Q: The target is the archaeal small ribosomal subunit protein eS17, with this sequence: MGNIRTSFVKRLARELVETHQGVFTADFEENKKLVMEHSTVSTKHLRNKIAGYVTRIVRLEQTQQ

The starting binder is a nanobody: QVQLVESGGGLVQPRGSLRLSCAASGFTFSRYSMSWYRQAPGKEREMVSTILRDPDDTNYSDSVKGRFTISRDNAKNTVYLHMNSLKPEDTAVYYCNATLGRDIPWGQGTQVTVSS

Folding the sequences together gives this model.
Amino acid sequence: MGNIRTSFVKRLARELVETHQGVFTADFEENKKLVMEHSTVSTKHLRNKIAGYVTRIVRLEQTQQ
Amino acid sequence: QVQLVESGGGLVQPRGSLRLSCAASGFTFSRYSMSWYRQAPGKEREMVSTILRDPDDTNYSDSVKGRFTISRDNAKNTVYLHMNSLKPEDTAVYYCNATLGRDIPWGQGTQVTVSS
């Protein structure tokens, strides 16, 4: 995978959180593993970008409780 | 039952074109981003292209950018890969799957062979 737009990664991460309610955590390292387990994403670069944004989504949700 | 069926592969000359199709059933196709993958003999399966739920949101690997176009038709539960300017290194079995799907079985794939 080449250069990937931030908006593309953002939307993909939101889809992942929506389809996998309650799976992801506020811990980036844990989320890297969970993205691998719950997707067919095959490159470390894309996995890490998705996990970063997934972590931000979860942390925001926890602060807006 | 959940199923993905790839088709449209074949034997083609270099600089030729092919259109691959992937018909999905048994899940809500429009809710999932879809990806095409390929696997050549002795190599790992690699992601080629991804299309999000919004069909205007696409991404391509560097090896196919500018030559391949991914599209989807949610009314037909189908994702497509239009391949132009084919090269011998594009020879592989091509598969589709939901990018963020869990437990969606891989299809049999469709063979694309570009003569050298």

A: Every structure and every verdict on binding here comes from computation, not from experimental measurement.

Q: Numbering each chain sequentially, the first mutant has asparagine in place of Asp54 in the binder's CDR2 and glycine in place of Thr99 in CDR3. What happens?

A: Asp54 has no lasting target contact, while Thr99 rests against target Leu12 and makes backbone hydrogen bonds with Thr40. The pair is predicted to diminish binding, so the starting design remains the baseline. Gly99 loses the Leu12 contact and the backbone-to-backbone bond. Glycine may loosen the loop, though neither mutation is tested alone.

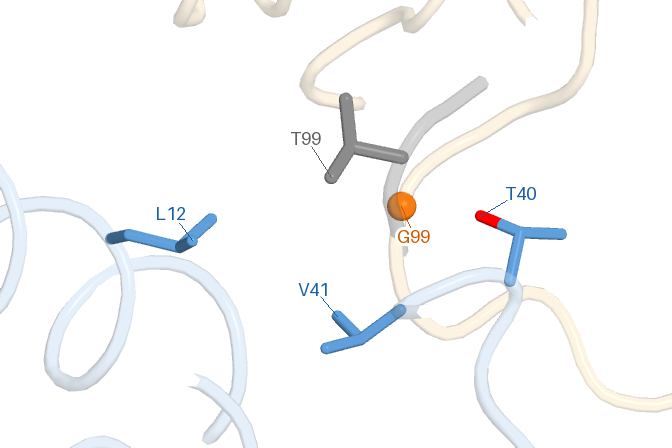
Glycine in place of Thr99 near target Leu12, Thr40 and Val41, with the old side chain gray, the new orange and target residues blue. In every panel, a dashed line is a polar contact in that particular model; the description keeps to bonds found in a majority of the models.

Q: What about histidine in place of Arg53 with asparagine in place of Thr99?

A: Arg53, in CDR2, forms salt bridges with target Glu15 and Glu18, and Thr99 holds target Thr40. This mutant is predicted to diminish binding greatly, and no reliable arrangement of the complex emerges. A mostly neutral histidine probably cannot replace those salt bridges, but the asparagine may also contribute.

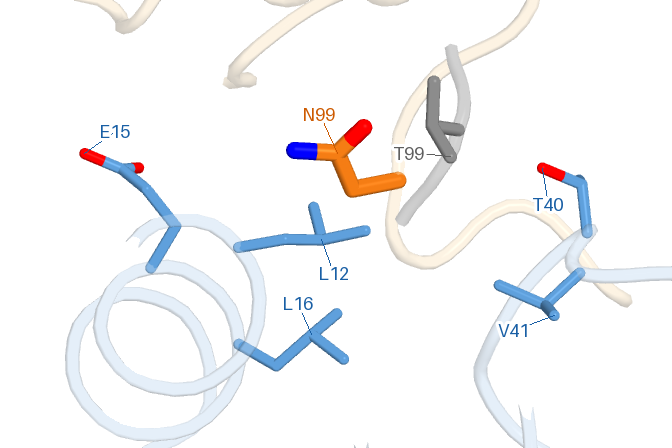
Asparagine in place of Thr99, with target Leu12, Glu15, Leu16, Thr40 and Val41.

Q: And lysine in place of Tyr32?

A: Tyr32, in CDR1, only grazes target Glu15. The mutation is predicted to boost binding and joins the baseline. Lys32 also just grazes Glu15, so the contacts do not explain the gain, although a positive charge may suit this acidic stretch of helix.

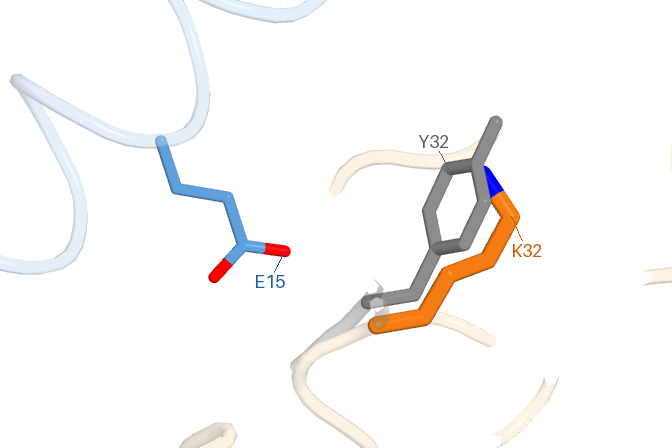
Lysine in place of Tyr32, with target Glu15.

Q: How does alanine in place of Ser33 fare?

A: Ser33, also in CDR1, hydrogen-bonds to target Glu15 through both backbone and side chain. Alanine is predicted to diminish binding. It makes neither bond and merely brushes target Leu12 and Glu15, suggesting that the serine hydroxyl helps secure the glutamate.

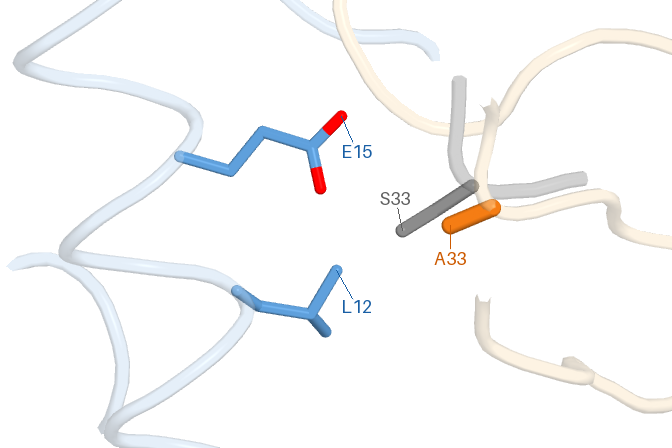
Alanine in place of Ser33, with target Leu12 and Glu15.

Q: What follows from tyrosine in place of Lys32 plus serine in place of Thr99?

A: In the baseline, Lys32 lightly contacts target Glu15, and the Thr99 backbone bonds to target Thr40. Together the mutations are predicted to diminish binding. Ser99 keeps those bonds, and Tyr32 skims target Glu15 and Thr19. Undoing the earlier gain from lysine could account for the loss, leaving serine's effect unclear.

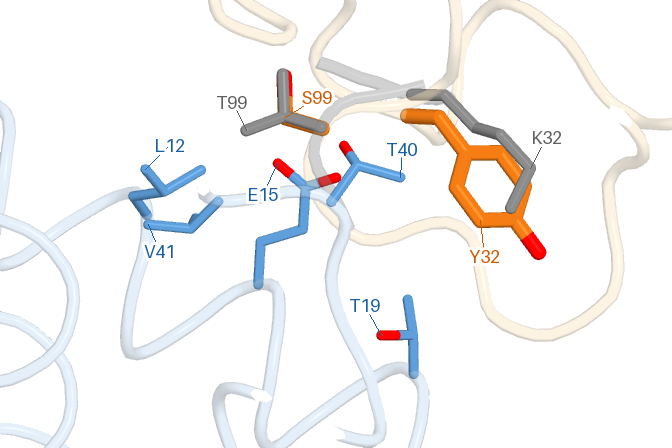
Serine in place of Thr99 and tyrosine in place of Lys32, with target Leu12, Glu15, Thr19, Thr40 and Val41.

Q: What about tyrosine in place of Asn97?

A: Asn97, in CDR3, has only a glancing contact with target Thr40. Tyrosine here is predicted to diminish binding. Its own contact is equally faint. Elsewhere, binder Asp57 gains a salt bridge to target Arg5, but binder Met47 loses target Val41 and Ser42, and binder Arg53 stops packing against Glu15. The ring may shift how the nanobody sits.

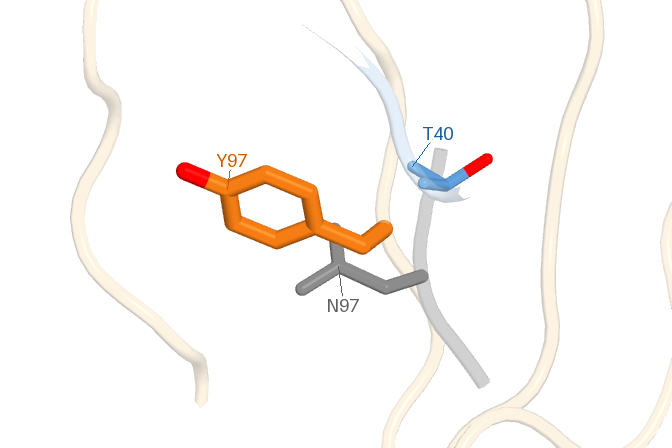
Tyrosine in place of Asn97, with target Thr40.

Q: And arginine in place of Leu100?

A: Leu100, in CDR3, nestles against Leu12, Glu15 and Leu16 on a target helix. The swap is predicted to diminish binding sharply. Arg100 hydrogen-bonds to target Thr19 and His20 but leaves both leucines, while binder Arg53 loses its salt bridge to Glu15. New polar bonds apparently cannot repay the lost hydrophobic packing.

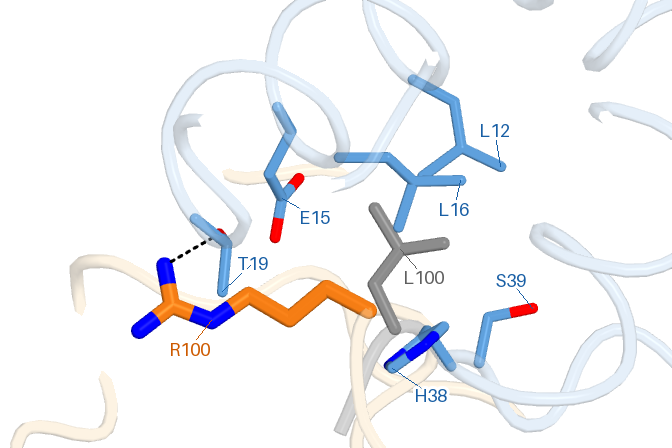
Arginine in place of Leu100, with target Leu12, Glu15, Leu16, Thr19, His38 and Ser39.

Q: What does arginine in place of Ser33 do?

A: It replaces the serine that hydrogen-bonds to target Glu15, and it is predicted to diminish binding severely. The complex has no dependable modelled structure. Although arginine complements glutamate in charge, it is probably too long for this close approach.

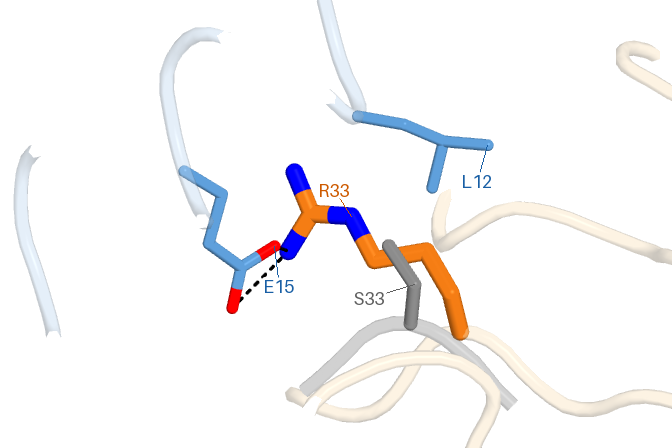
Arginine in place of Ser33, with target Leu12 and Glu15.

Q: How about phenylalanine in place of Asn59?

A: Asn59, in CDR2, lies against target Ile4 and Phe8. This mutant is predicted to diminish binding. Phe59 meets the same residues, so the contacts offer no explanation. Hydrophobic neighbors alone are no guarantee that an aromatic ring helps.

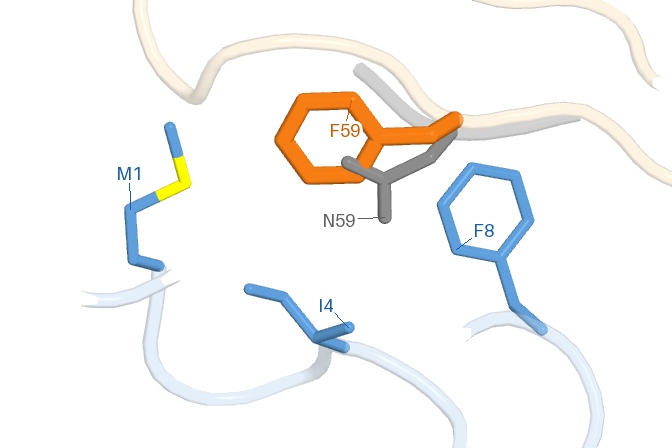
Phenylalanine in place of Asn59, with target Met1, Ile4 and Phe8.

Q: And lysine in place of Asn59?

A: Replacing that same asparagine beside target Ile4 and Phe8 with lysine is predicted to diminish binding greatly. No trustworthy placement of the binder results. A positive charge may be unwelcome near these hydrophobic residues and the target's Arg5 and Arg11.

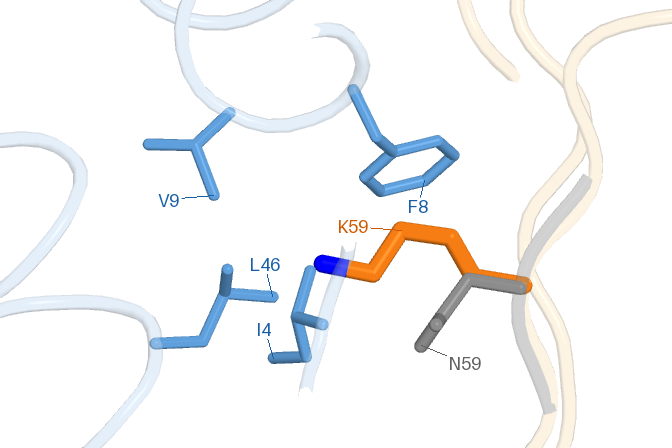
Lysine in place of Asn59, laid onto the earlier design's pose, with target Ile4, Phe8, Val9 and Leu46.

Q: What happens with leucine in place of Arg31?

A: Arg31, in CDR1, scarcely reaches target Glu15. Leucine is predicted to leave binding about the same and is not carried forward. Its contact is just as marginal, which suggests a tolerant position at the rim.

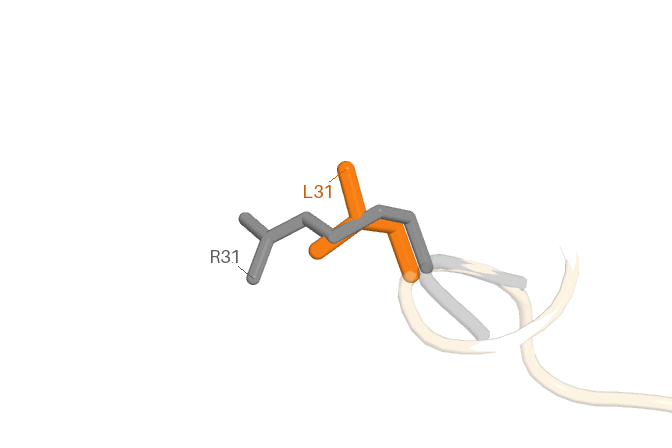
Leucine in place of Arg31, with no target residue close enough to draw.

Q: What about serine in place of Thr50?

A: Thr50, in CDR2, sits against target Phe8. Serine is predicted to diminish binding. It still meets Phe8, and binder Arg102 adds a contact with target Ser39, so no lost partner explains the result. Threonine's methyl group may give a closer fit against the ring.

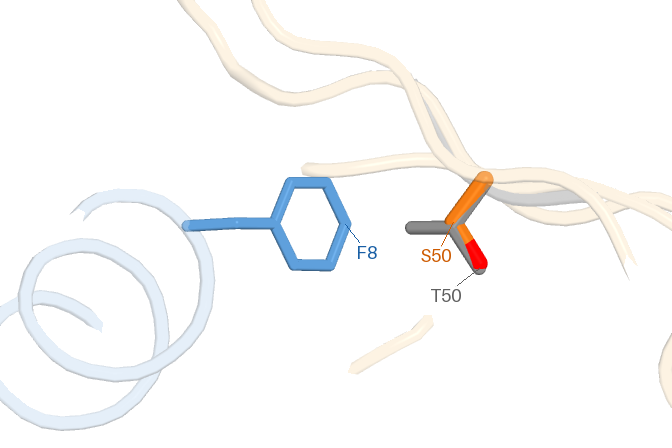
Serine in place of Thr50, with target Phe8.

Q: How do leucine in place of Ser33 and glutamine in place of Asn59 fare together?

A: Ser33 bonds to target Glu15, and Asn59 touches target Ile4 and Phe8. The combination is predicted to diminish binding. Leu33 loses the hydrogen bonds, Gln59 keeps only Phe8, and binder Arg53 loses its salt bridge to target Glu18. New framework contacts with target Asn3, Ser42 and Leu46 apparently fail to compensate, though the blame cannot be divided between the mutations.

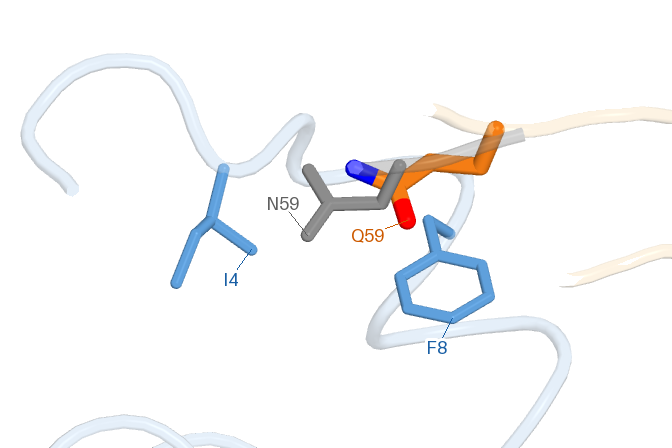
Glutamine in place of Asn59, with target Ile4 and Phe8.

Q: And histidine in place of Thr99?

A: Thr99 holds target Thr40 through backbone hydrogen bonds. Histidine is predicted to diminish binding markedly. It lies against target Leu12 and Val41 but retains only the backbone-to-backbone bond with Thr40. Its bulky, polar ring may fit poorly between those hydrophobic side chains.

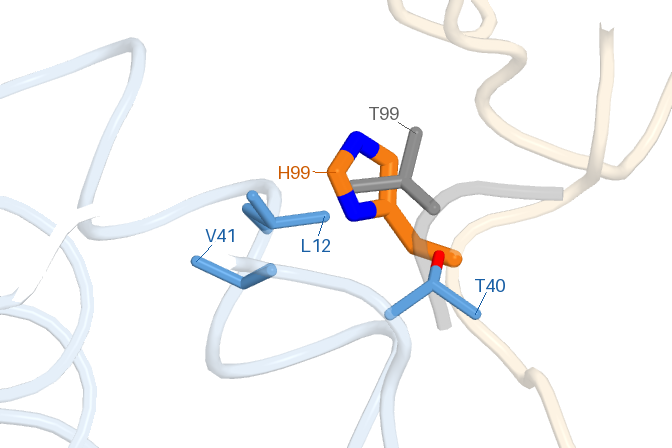
Histidine in place of Thr99, with target Leu12, Thr40 and Val41.

Q: What comes of isoleucine in place of Thr99 with aspartate in place of Gly101?

A: Thr99 bonds to target Thr40, while Gly101, also in CDR3, skims target His38, Ser39 and Thr40. This pair is predicted to boost binding greatly, and both mutations enter the baseline. Ile99 keeps the backbone bonds and presses against target Val41, while Asp101 lightly contacts target Thr19, His20 and His38. Binder Leu100 gains a backbone bond to His20, and binder Met47 adds packing with target Ser42 and Leu46, though binder Ala98 loses its bond to Thr40. Better hydrophobic fit and a resettled loop are plausible reasons, but neither mutation can claim the credit alone.

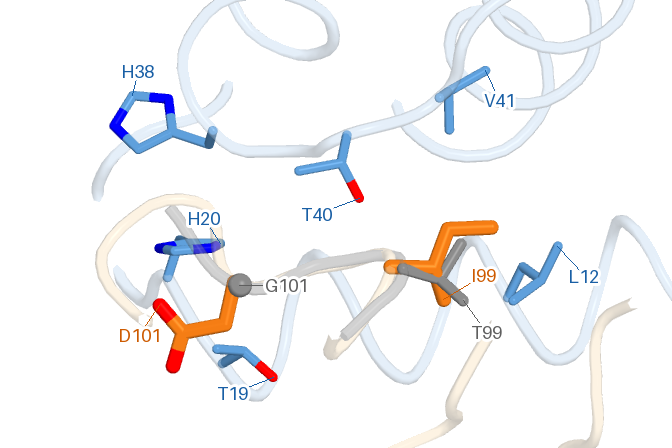
Isoleucine in place of Thr99 and aspartate in place of Gly101, with target Leu12, Thr19, His20, His38, Thr40 and Val41.

Q: What about proline in place of Ile99?

A: Ile99 bonds to target Thr40 and touches Val41. Predicted binding is essentially unchanged with proline, so isoleucine stays. Pro99 keeps the backbone-to-backbone bond but loses the other Thr40 bond and the Val41 contact. Binder Arg102 trades a bond with target His38 for one with Glu37. Packing from position 99 against Val41 therefore seems dispensable, perhaps because proline's rigidity compensates.

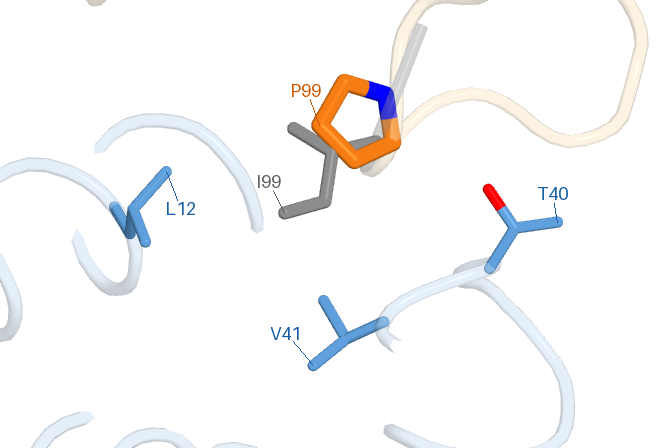
Proline in place of Ile99, with target Leu12, Thr40 and Val41.

Q: And phenylalanine in place of Leu52?

A: Leu52, in CDR2, fits against target Phe8, Arg11 and Leu12. The mutation is predicted to diminish binding steeply. Phe52 keeps those partners, but binder Met47 leaves target Val41, Ser42 and Leu46 for Phe8. The larger ring may tilt the binder and disturb packing elsewhere.

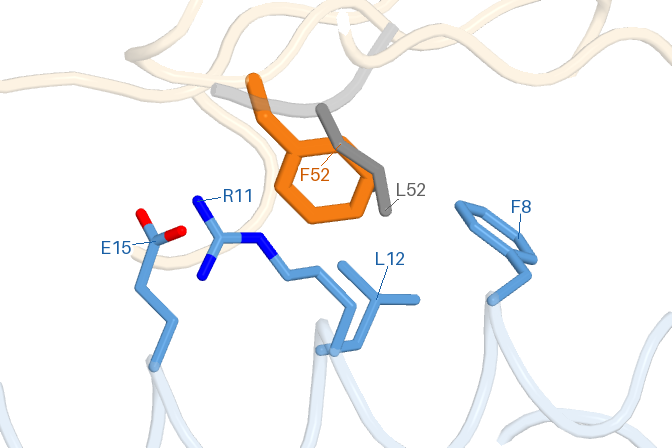
Phenylalanine in place of Leu52, with target Phe8, Arg11, Leu12 and Glu15.

Q: How does histidine in place of Thr58 fare?

A: Thr58, in CDR2, hardly meets target Phe8. Binding is predicted to hold about steady, and the baseline keeps threonine. His58 only brushes target Arg5 and Phe8, so this side chain probably contributes little.

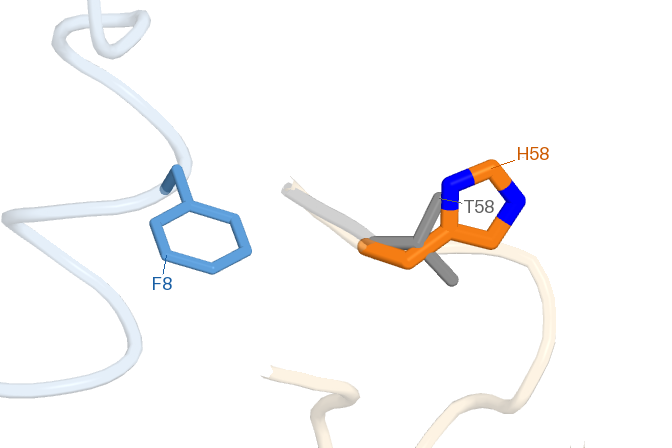
Histidine in place of Thr58, with target Phe8.

Q: What about glycine in place of Ser33 with valine in place of Ile99?

A: Ser33 bonds to target Glu15, and Ile99 engages target Thr40 and Val41. Changing both is predicted to diminish binding greatly. Gly33 loses the Glu15 bonds, while Val99 exchanges Val41 for target Leu12 and keeps only its backbone-to-backbone bond with Thr40. The missing hydroxyl is a likely contributor, given the earlier alanine mutant, but valine's share is unknown.

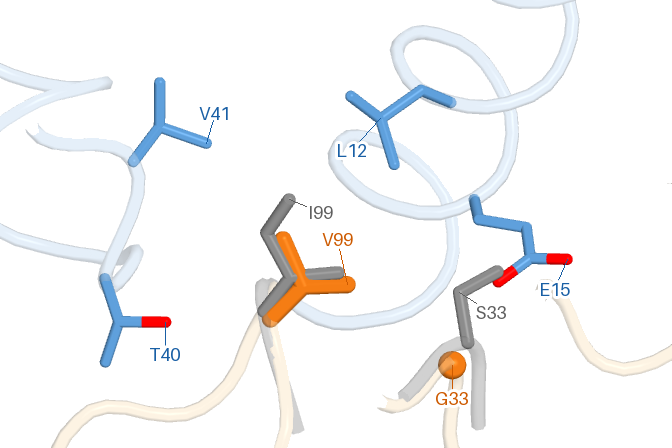
Valine in place of Ile99 and glycine in place of Ser33, with target Leu12, Glu15, Thr40 and Val41.

Q: Which design comes out best overall?

A: It has lysine in place of Tyr32, isoleucine in place of Thr99 and aspartate in place of Gly101. Together these are predicted to boost binding greatly over the start, and the interface is modelled with confidence. Its sequence is: QVQLVESGGGLVQPRGSLRLSCAASGFTFSRKSMSWYRQAPGKEREMVSTILRDPDDTNYSDSVKGRFTISRDNAKNTVYLHMNSLKPEDTAVYYCNAILDRDIPWGQGTQVTVSS

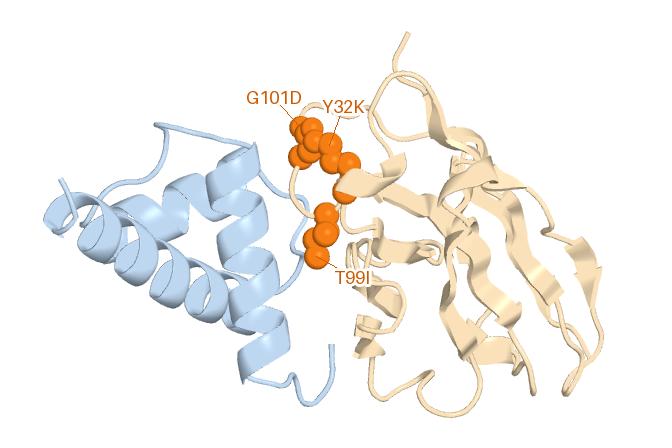
The whole final complex, with the target pale blue, the binder pale orange and side chains that differ from the start as orange spheres.

Q: What does this target want from a binder?

A: Along the target helix from Phe8 to Glu18, the predictions favor modestly sized side chains on the hydrophobic face and complementary partners for the charges. Binder Thr50, Leu52 and Asn59 cover target Phe8, and binder Leu100 covers target Leu12 and Leu16. Binder Ser33 offers a small hydroxyl to target Glu15, while binder Arg53 pairs with Glu15 and Glu18, and binder Asp57 with target Arg11. Lysine is preferred to tyrosine at binder position 32.

At the target loop around Thr40, they favor backbone hydrogen bonding from binder position 99, with isoleucine or proline there alongside Asp101. The binder's framework residues Tyr37, Met47 and Trp106 support this side, though no mutant tests them directly.

The predictions argue against replacing Ser33, trimming Thr50, putting a positive charge at binder position 59 or 100, or introducing aromatic rings at 52, 59, 97 or 99. Binder positions 31 and 58 appear more forgiving.